# Substitutions in a minibinder against a Triparma SWIM-type domain-containing protein

Our target is a SWIM-type domain-containing protein from Triparma.

Target sequence: MSSPCPPIPSSPLSLIKSYTSSPSPLPPQTYLSKISSLLPPSTLQVLDDPCSLIRYVSMESGRVCWVVKGYVVVGDWCGCKSYLHGRGEGCKHIYAKYASLGLSNLQTNPLTLHSTVEIPDLEFGQMIDRTLQKS

Starting binder: QVEETRAVFGNPHLPPRLLAMAVTIHMKALMEDVRRSGGPGNMSPDQREILALIMKNMRVLEAKREKARRANQ

Every structure and outcome that follows comes from computation, with nothing measured at the bench.

## Glu4 to Tyr

Changing Glu4 to Tyr, in the binder's first helix, leaves predicted binding about where it was. Glutamate hydrogen-bonds to the target's Thr30 and rests against Thr30 and Ser33. Tyrosine keeps the packing and trades that bond for one from its backbone to Ser33, apparently an even exchange. The starting binder remains our parent, the design to beat.

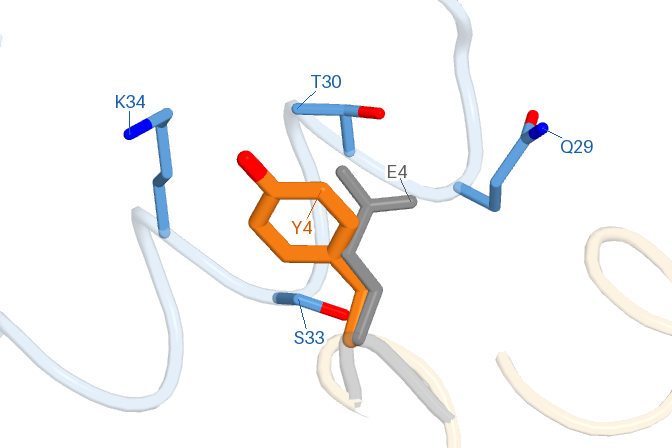
Glu4 to Tyr near target Thr30 and Ser33, with the old side chain gray, the new one orange and target residues blue. Here and below, any dashes link polar atoms that lie close in one sampled model; the discussion ignores those that don't recur across predictions.

## Val8 to Thr

Next comes the binder carrying Val8 to Thr, which roughly matches the parent in modelled binding. Valine, a turn further along, lies against the target's Leu32 and Ser33. Threonine is similar in size and still reaches Leu32, which may be enough. We keep valine.

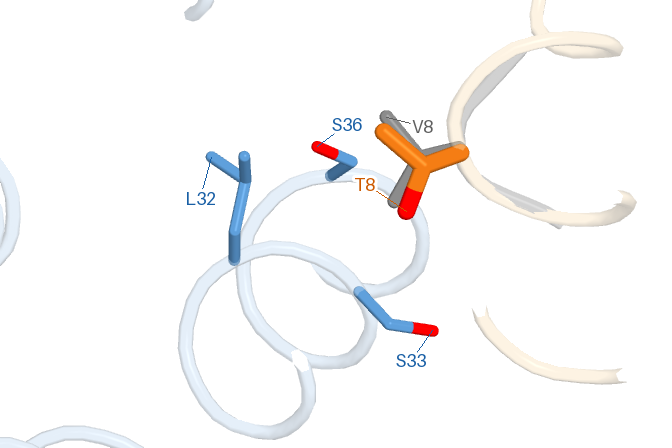
Val8 to Thr beside target Leu32, Ser33 and Ser36.

## Leu14 to Asn

Against the target, the Leu14 to Asn design is predicted to perform worse than the parent. This loop leucine only grazes the target's Ser36, whereas asparagine hydrogen-bonds to it. But other contacts shift: binder Leu18 leaves target Leu44, and binder Arg17 loses its bond to the backbone of target Asp48. Perhaps leucine helps shape the loop, so it stays.

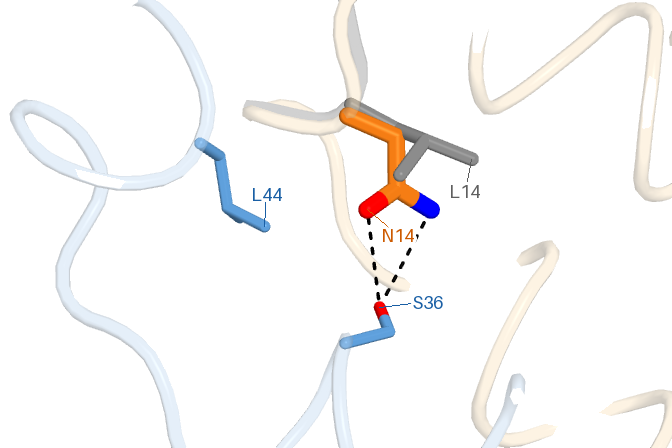
Leu14 to Asn with target Ser36 and Leu44.

## Arg17 to Val

With Arg17 to Val, engagement with the target is expected to hold steady. Arginine, early in the second helix, bonds to the backbones of target Asp48 and Thr112 and packs against Asp48, Pro50 and Leu111. Valine keeps only the Asp48 packing and a bond from its own backbone to that residue. The long side chain seems dispensable here, but the parent stands.

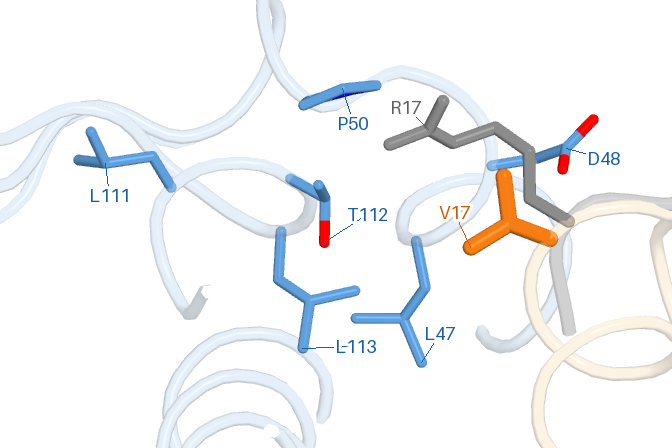
Arg17 to Val near target Asp48, Pro50, Leu111 and Thr112.

## Val8 to Tyr, Pro16 to Arg, Arg17 to Trp

With Val8 to Tyr, Pro16 to Arg and Arg17 to Trp, predicted recognition of the target is far poorer, and no reliable pose emerges. Bulky rings replace residues facing target Leu32 and Asp48, and the second helix loses a rigid proline at its start. Any of these might be responsible, and we keep none.

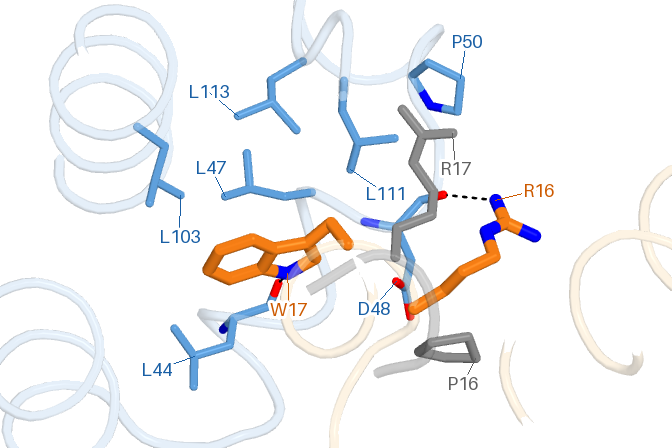
Arg17 to Trp and Pro16 to Arg near target Leu47, Asp48 and Pro50.

## Asn11 to Leu, Pro15 to Gln, Leu18 to Gln

Following Asn11 to Leu, Pro15 to Gln and Leu18 to Gln, we expect the target to be bound far more weakly. The model cannot place this binder with confidence. In the parent, Asn11 bonds to the backbone of target Ser36, while Pro15 and Leu18 cover target Leu44. Losing that bond and making the cover polar could both hurt. The parent stays.

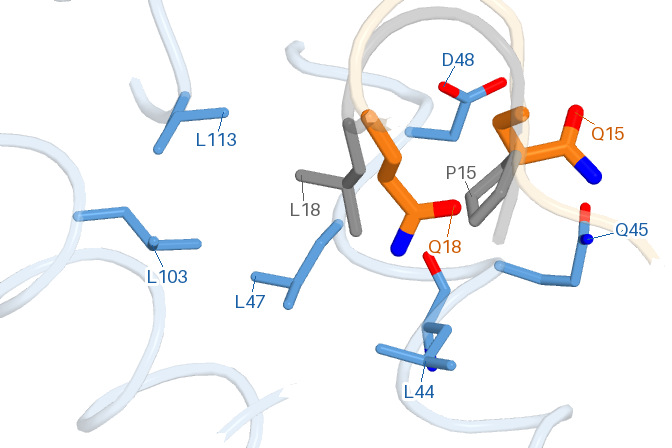
Leu18 to Gln and Pro15 to Gln, laid onto the parent's pose near target Leu44, Gln45, Leu47 and Asp48.

## Glu4 to Gln, Val8 to Ile, Leu14 to Ala

Together, Glu4 to Gln, Val8 to Ile and Leu14 to Ala make the binder far less potent in prediction, with no trustworthy pose. The first two are mild changes facing target Thr30, Leu32 and Ser33. The third again removes the loop leucine, which makes it a suspect, though nothing isolates it. We discard all three.

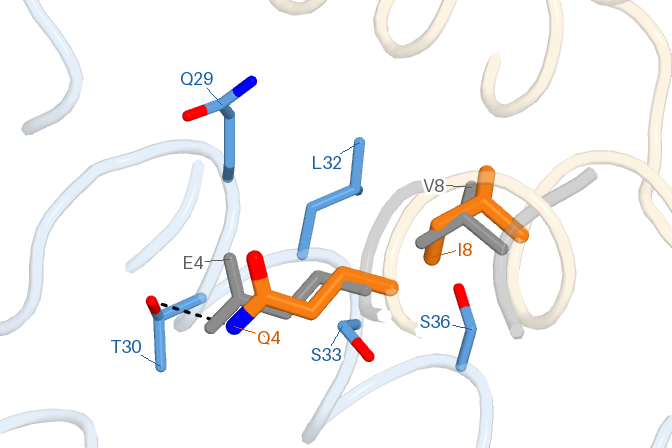
Glu4 to Gln and Val8 to Ile near target Thr30, Leu32 and Ser33.

## Ile25 to Tyr, His26 to Gln

Now take the binder carrying Ile25 to Tyr and His26 to Gln, which underperforms the parent in computed binding. In the second helix, isoleucine sits on target Pro28 and Gln29. Tyrosine keeps Pro28 and swaps Gln29 for Leu32 and Leu106, while glutamine, like histidine, touches target Gln29. These contacts don't explain the decline, and the pair is dropped.

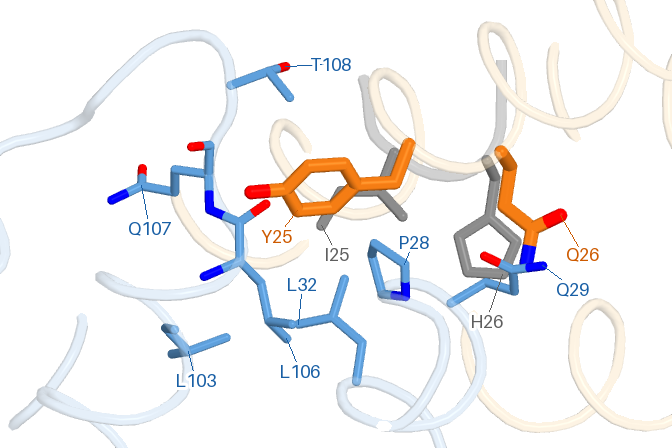
Ile25 to Tyr and His26 to Gln near target Pro28, Gln29, Leu32 and Leu106.

## Glu4 to Asp

The Glu4 to Asp design is predicted to perform better than the parent. Aspartate keeps the hydrogen bond to target Thr30 and the packing on Thr30 and Ser33, and adds contact with Gln29, although binder Val8 slips off Ser33. The shorter side chain may fit this polar patch more snugly. This becomes our parent.

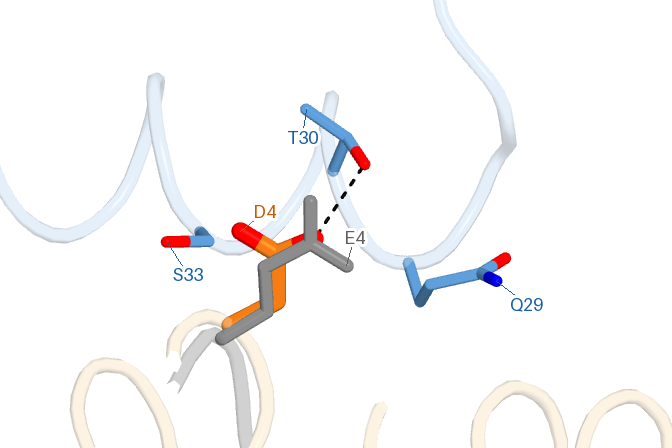
Glu4 to Asp beside target Gln29, Thr30 and Ser33.

## Leu18 to Ala, Thr24 to Leu, Ile25 to Thr

With Leu18 to Ala, Thr24 to Leu and Ile25 to Thr, modelled engagement fades sharply, leaving no dependable pose. The binder's Leu18 packs on target Leu44 and Leu47, its Ile25 lies on Pro28, and its Thr24 only brushes Thr108. Trimming two hydrophobic side chains at once plausibly removes too much packing. None carries forward.

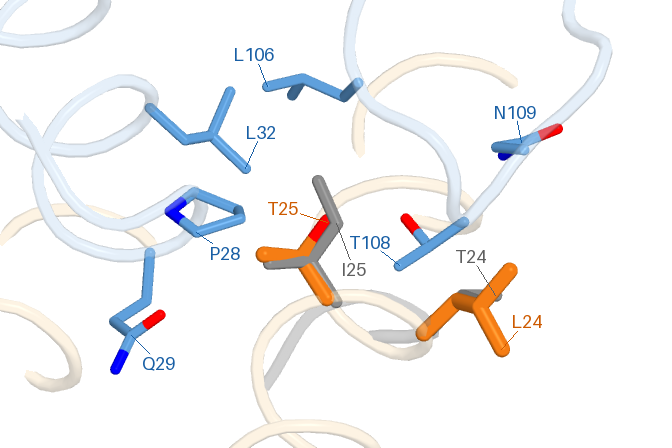
Ile25 to Thr and Thr24 to Leu, laid onto the parent's pose near target Pro28, Gln29 and Thr108.

## His26 to Phe, Lys28 to Phe

With His26 to Phe and Lys28 to Phe, predicted recognition is better. Phe26 keeps histidine's contact with target Gln29 and also reaches Leu32, while Phe28 rests on target Thr108 as lysine did. Binder Asp4 also gains a hydrogen bond to target Ser33. Added nonpolar surface may help, though we can't divide the credit. Both enter the parent.

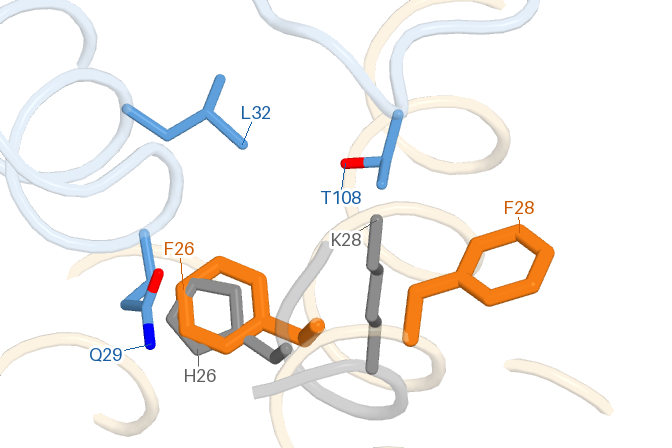
His26 to Phe and Lys28 to Phe with target Gln29, Leu32 and Thr108.

## Asp4 to His, Val8 to Thr, Phe28 to Asp

After Asp4 to His, Val8 to Thr and Phe28 to Asp, the target is expected to be bound less well. Histidine loses the bond to target Thr30 and the contact with Gln29, threonine leaves Leu32, and aspartate makes no lasting target contact. Thr8 was tolerated alone in an earlier parent, so the other substitutions or the combination may be responsible. We keep the parent.

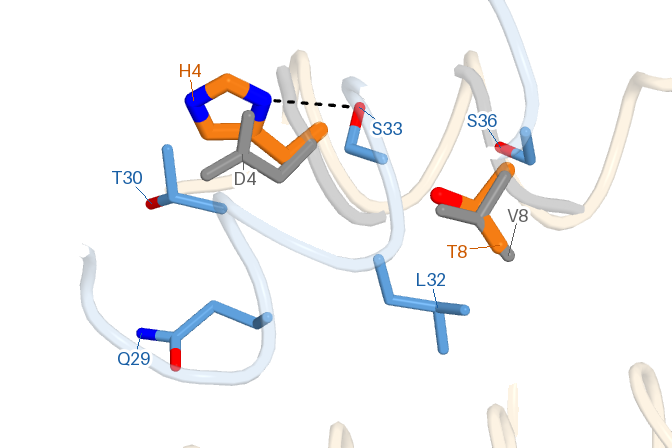
Asp4 to His and Val8 to Thr near target Thr30, Leu32 and Ser33.

## Leu18 to Glu

Leu18 to Glu alone renders the binder far less potent in prediction, and no convincing pose remains. Leucine lies against target Leu44, Leu47 and Asp48. Glutamate would put a negative charge against two leucines and next to another acid, a likely double penalty. Leucine stays.

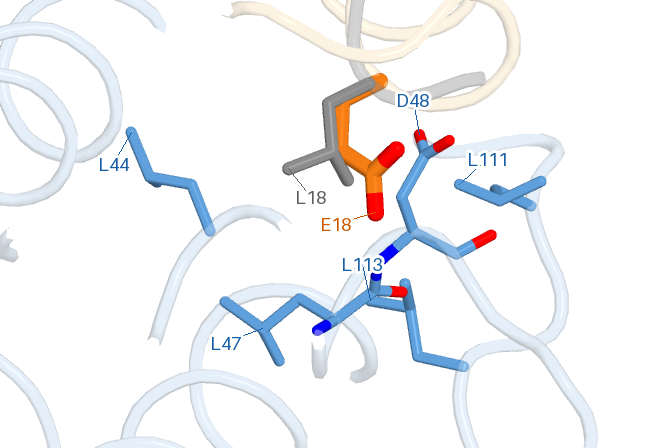
Leu18 to Glu, laid onto the parent's pose near target Leu44, Leu47 and Asp48.

## Met21 to Tyr, Phe28 to Leu, Ala29 to Phe

Our next binder carries Met21 to Tyr, Phe28 to Leu and Ala29 to Phe, and outperforms the parent in modelled binding. Methionine packs on target Leu103, Asn109 and Leu111. Tyrosine instead spans Leu32 and Leu111 and hydrogen-bonds to the backbone of Asn109, suiting a hydrophobic site with a polar edge. Phe29 covers target Pro28 and Gln29, which alanine hardly reaches, while Leu28 gives up Thr108 and only skims Asn109. The new rings plausibly explain the gain, but neither is tested alone. All three join the parent.

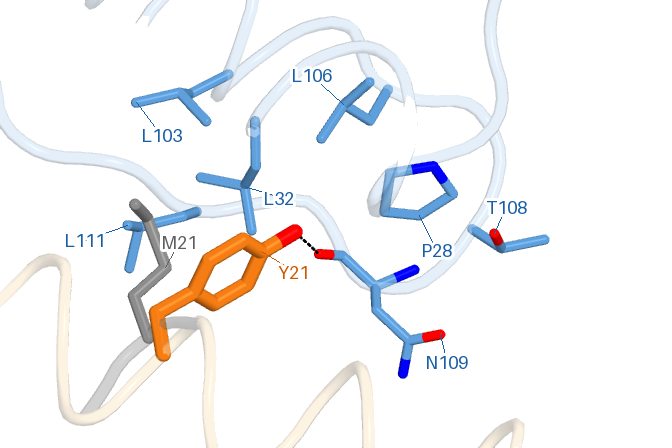
Met21 to Tyr among target Leu32, Leu103, Asn109 and Leu111.

## Arg17 to Gln, Leu18 to Lys

The design with Arg17 to Gln and Leu18 to Lys is predicted to perform worse than the parent, and it docks differently. Glutamine loses arginine's hold on target Asp48. Lysine leaves target Leu47 and bonds to the backbones of Leu132, Gln133 and Ser135, at the target's C-terminus. The move may reflect the leucine patch's poor tolerance of charge. We adopt neither.

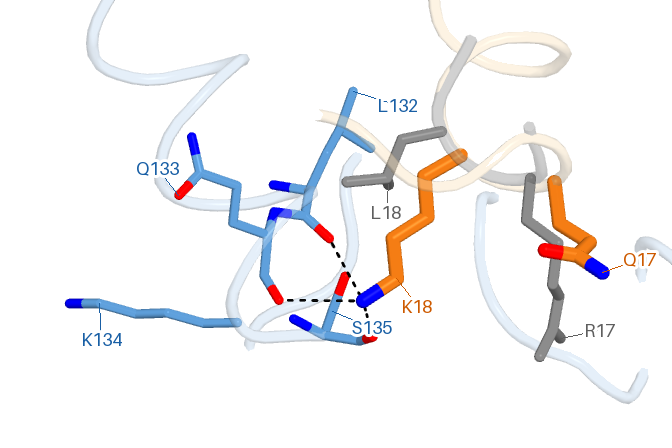
Leu18 to Lys and Arg17 to Gln near target Leu132, Gln133 and Ser135, with the parent laid onto the new pose.

## Asp4 to Glu, Asn11 to Arg

With Asp4 to Glu and Asn11 to Arg, predicted engagement stays about level. Glutamate keeps the bond to target Thr30 but loses the Ser33 bond and the Gln29 contact. Arginine gives up asparagine's bonds to target Ser36. New packing elsewhere, including binder Phe26 on target Leu32, may compensate. The parent is unchanged.

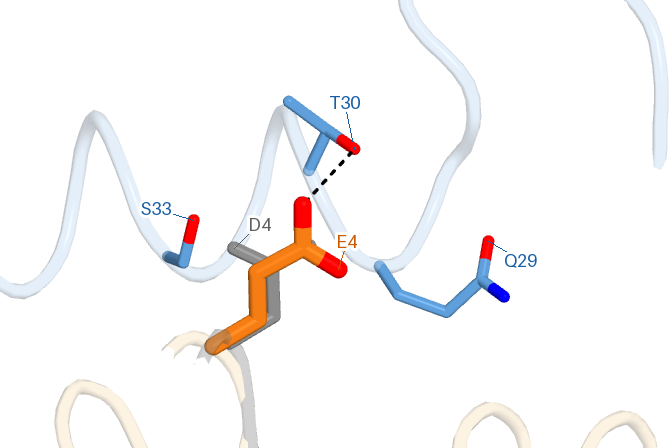
Asp4 to Glu beside target Gln29, Thr30 and Ser33.

## Arg17 to Asn

With Arg17 to Asn, computed recognition is poorer. Asparagine keeps arginine's contacts with target Asp48 and adds a bond to its backbone. Elsewhere, though, binder Tyr21 loses its bond to target Asn109, and binder Ile25 leaves target Gln29. Since valine was tolerated in an earlier parent, a shift in seating seems likelier than a strict need for arginine. We retain Arg17.

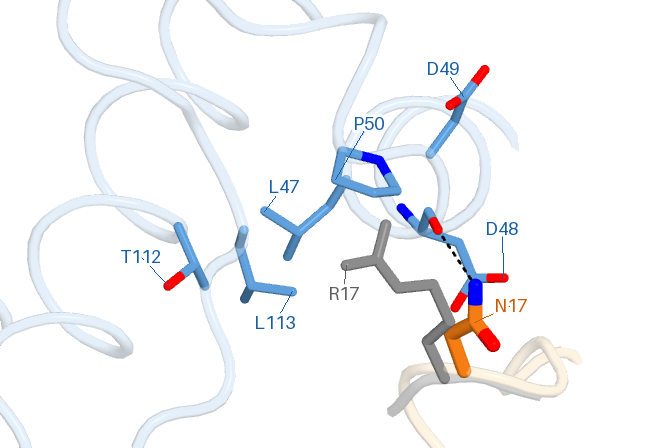
Arg17 to Asn near target Leu47, Asp48 and Pro50.

## What this target wants

The best design carries Asp4, Tyr21, Phe26, Leu28 and Phe29. It is predicted to bind far better than the starting binder, with a confidently modelled interface.

Final binder: QVEDTRAVFGNPHLPPRLLAYAVTIFMLFLMEDVRRSGGPGNMSPDQREILALIMKNMRVLEAKREKARRANQ

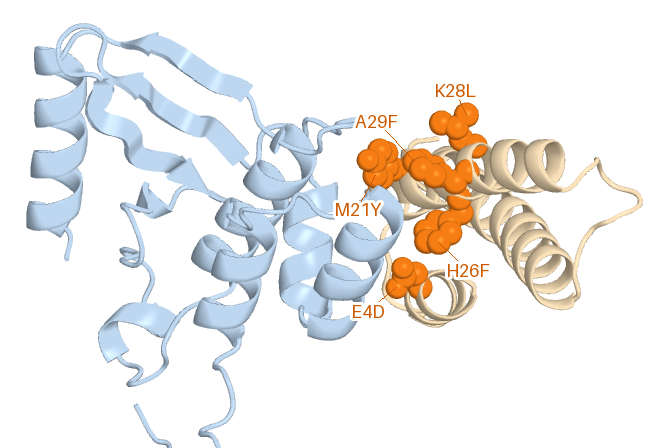
The final complex, with the target pale blue, the binder pale orange and side chains that differ from the start as orange spheres.

The predictions favor a hydrophobic face along the binder's second helix. That means leucine at 18 against target Leu47, tyrosine at 21 between target Leu32 and Leu111, and Ile25, Phe26 and Phe29 around target Pro28 and Gln29. The aromatic residues arrive in groups, so their individual worth is uncertain.

On the first helix, they favor an acid at 4 facing target Thr30 and Ser33, with aspartate ahead in the one direct comparison, and a compact residue at 8 against target Leu32. In the loop, Pro15 covers target Leu44 and Asp48, while Asn11's bonds to target Ser36 appear replaceable. Position 17 holds target Asp48 through its backbone, yet does not accept every side chain.

Above all, the predictions argue against charge at binder position 18, and every design that replaces Leu18 or Leu14 fares worse. They also caution against chasing a single new hydrogen bond, since asparagine at 14 or 17 gains one while predicted binding falls.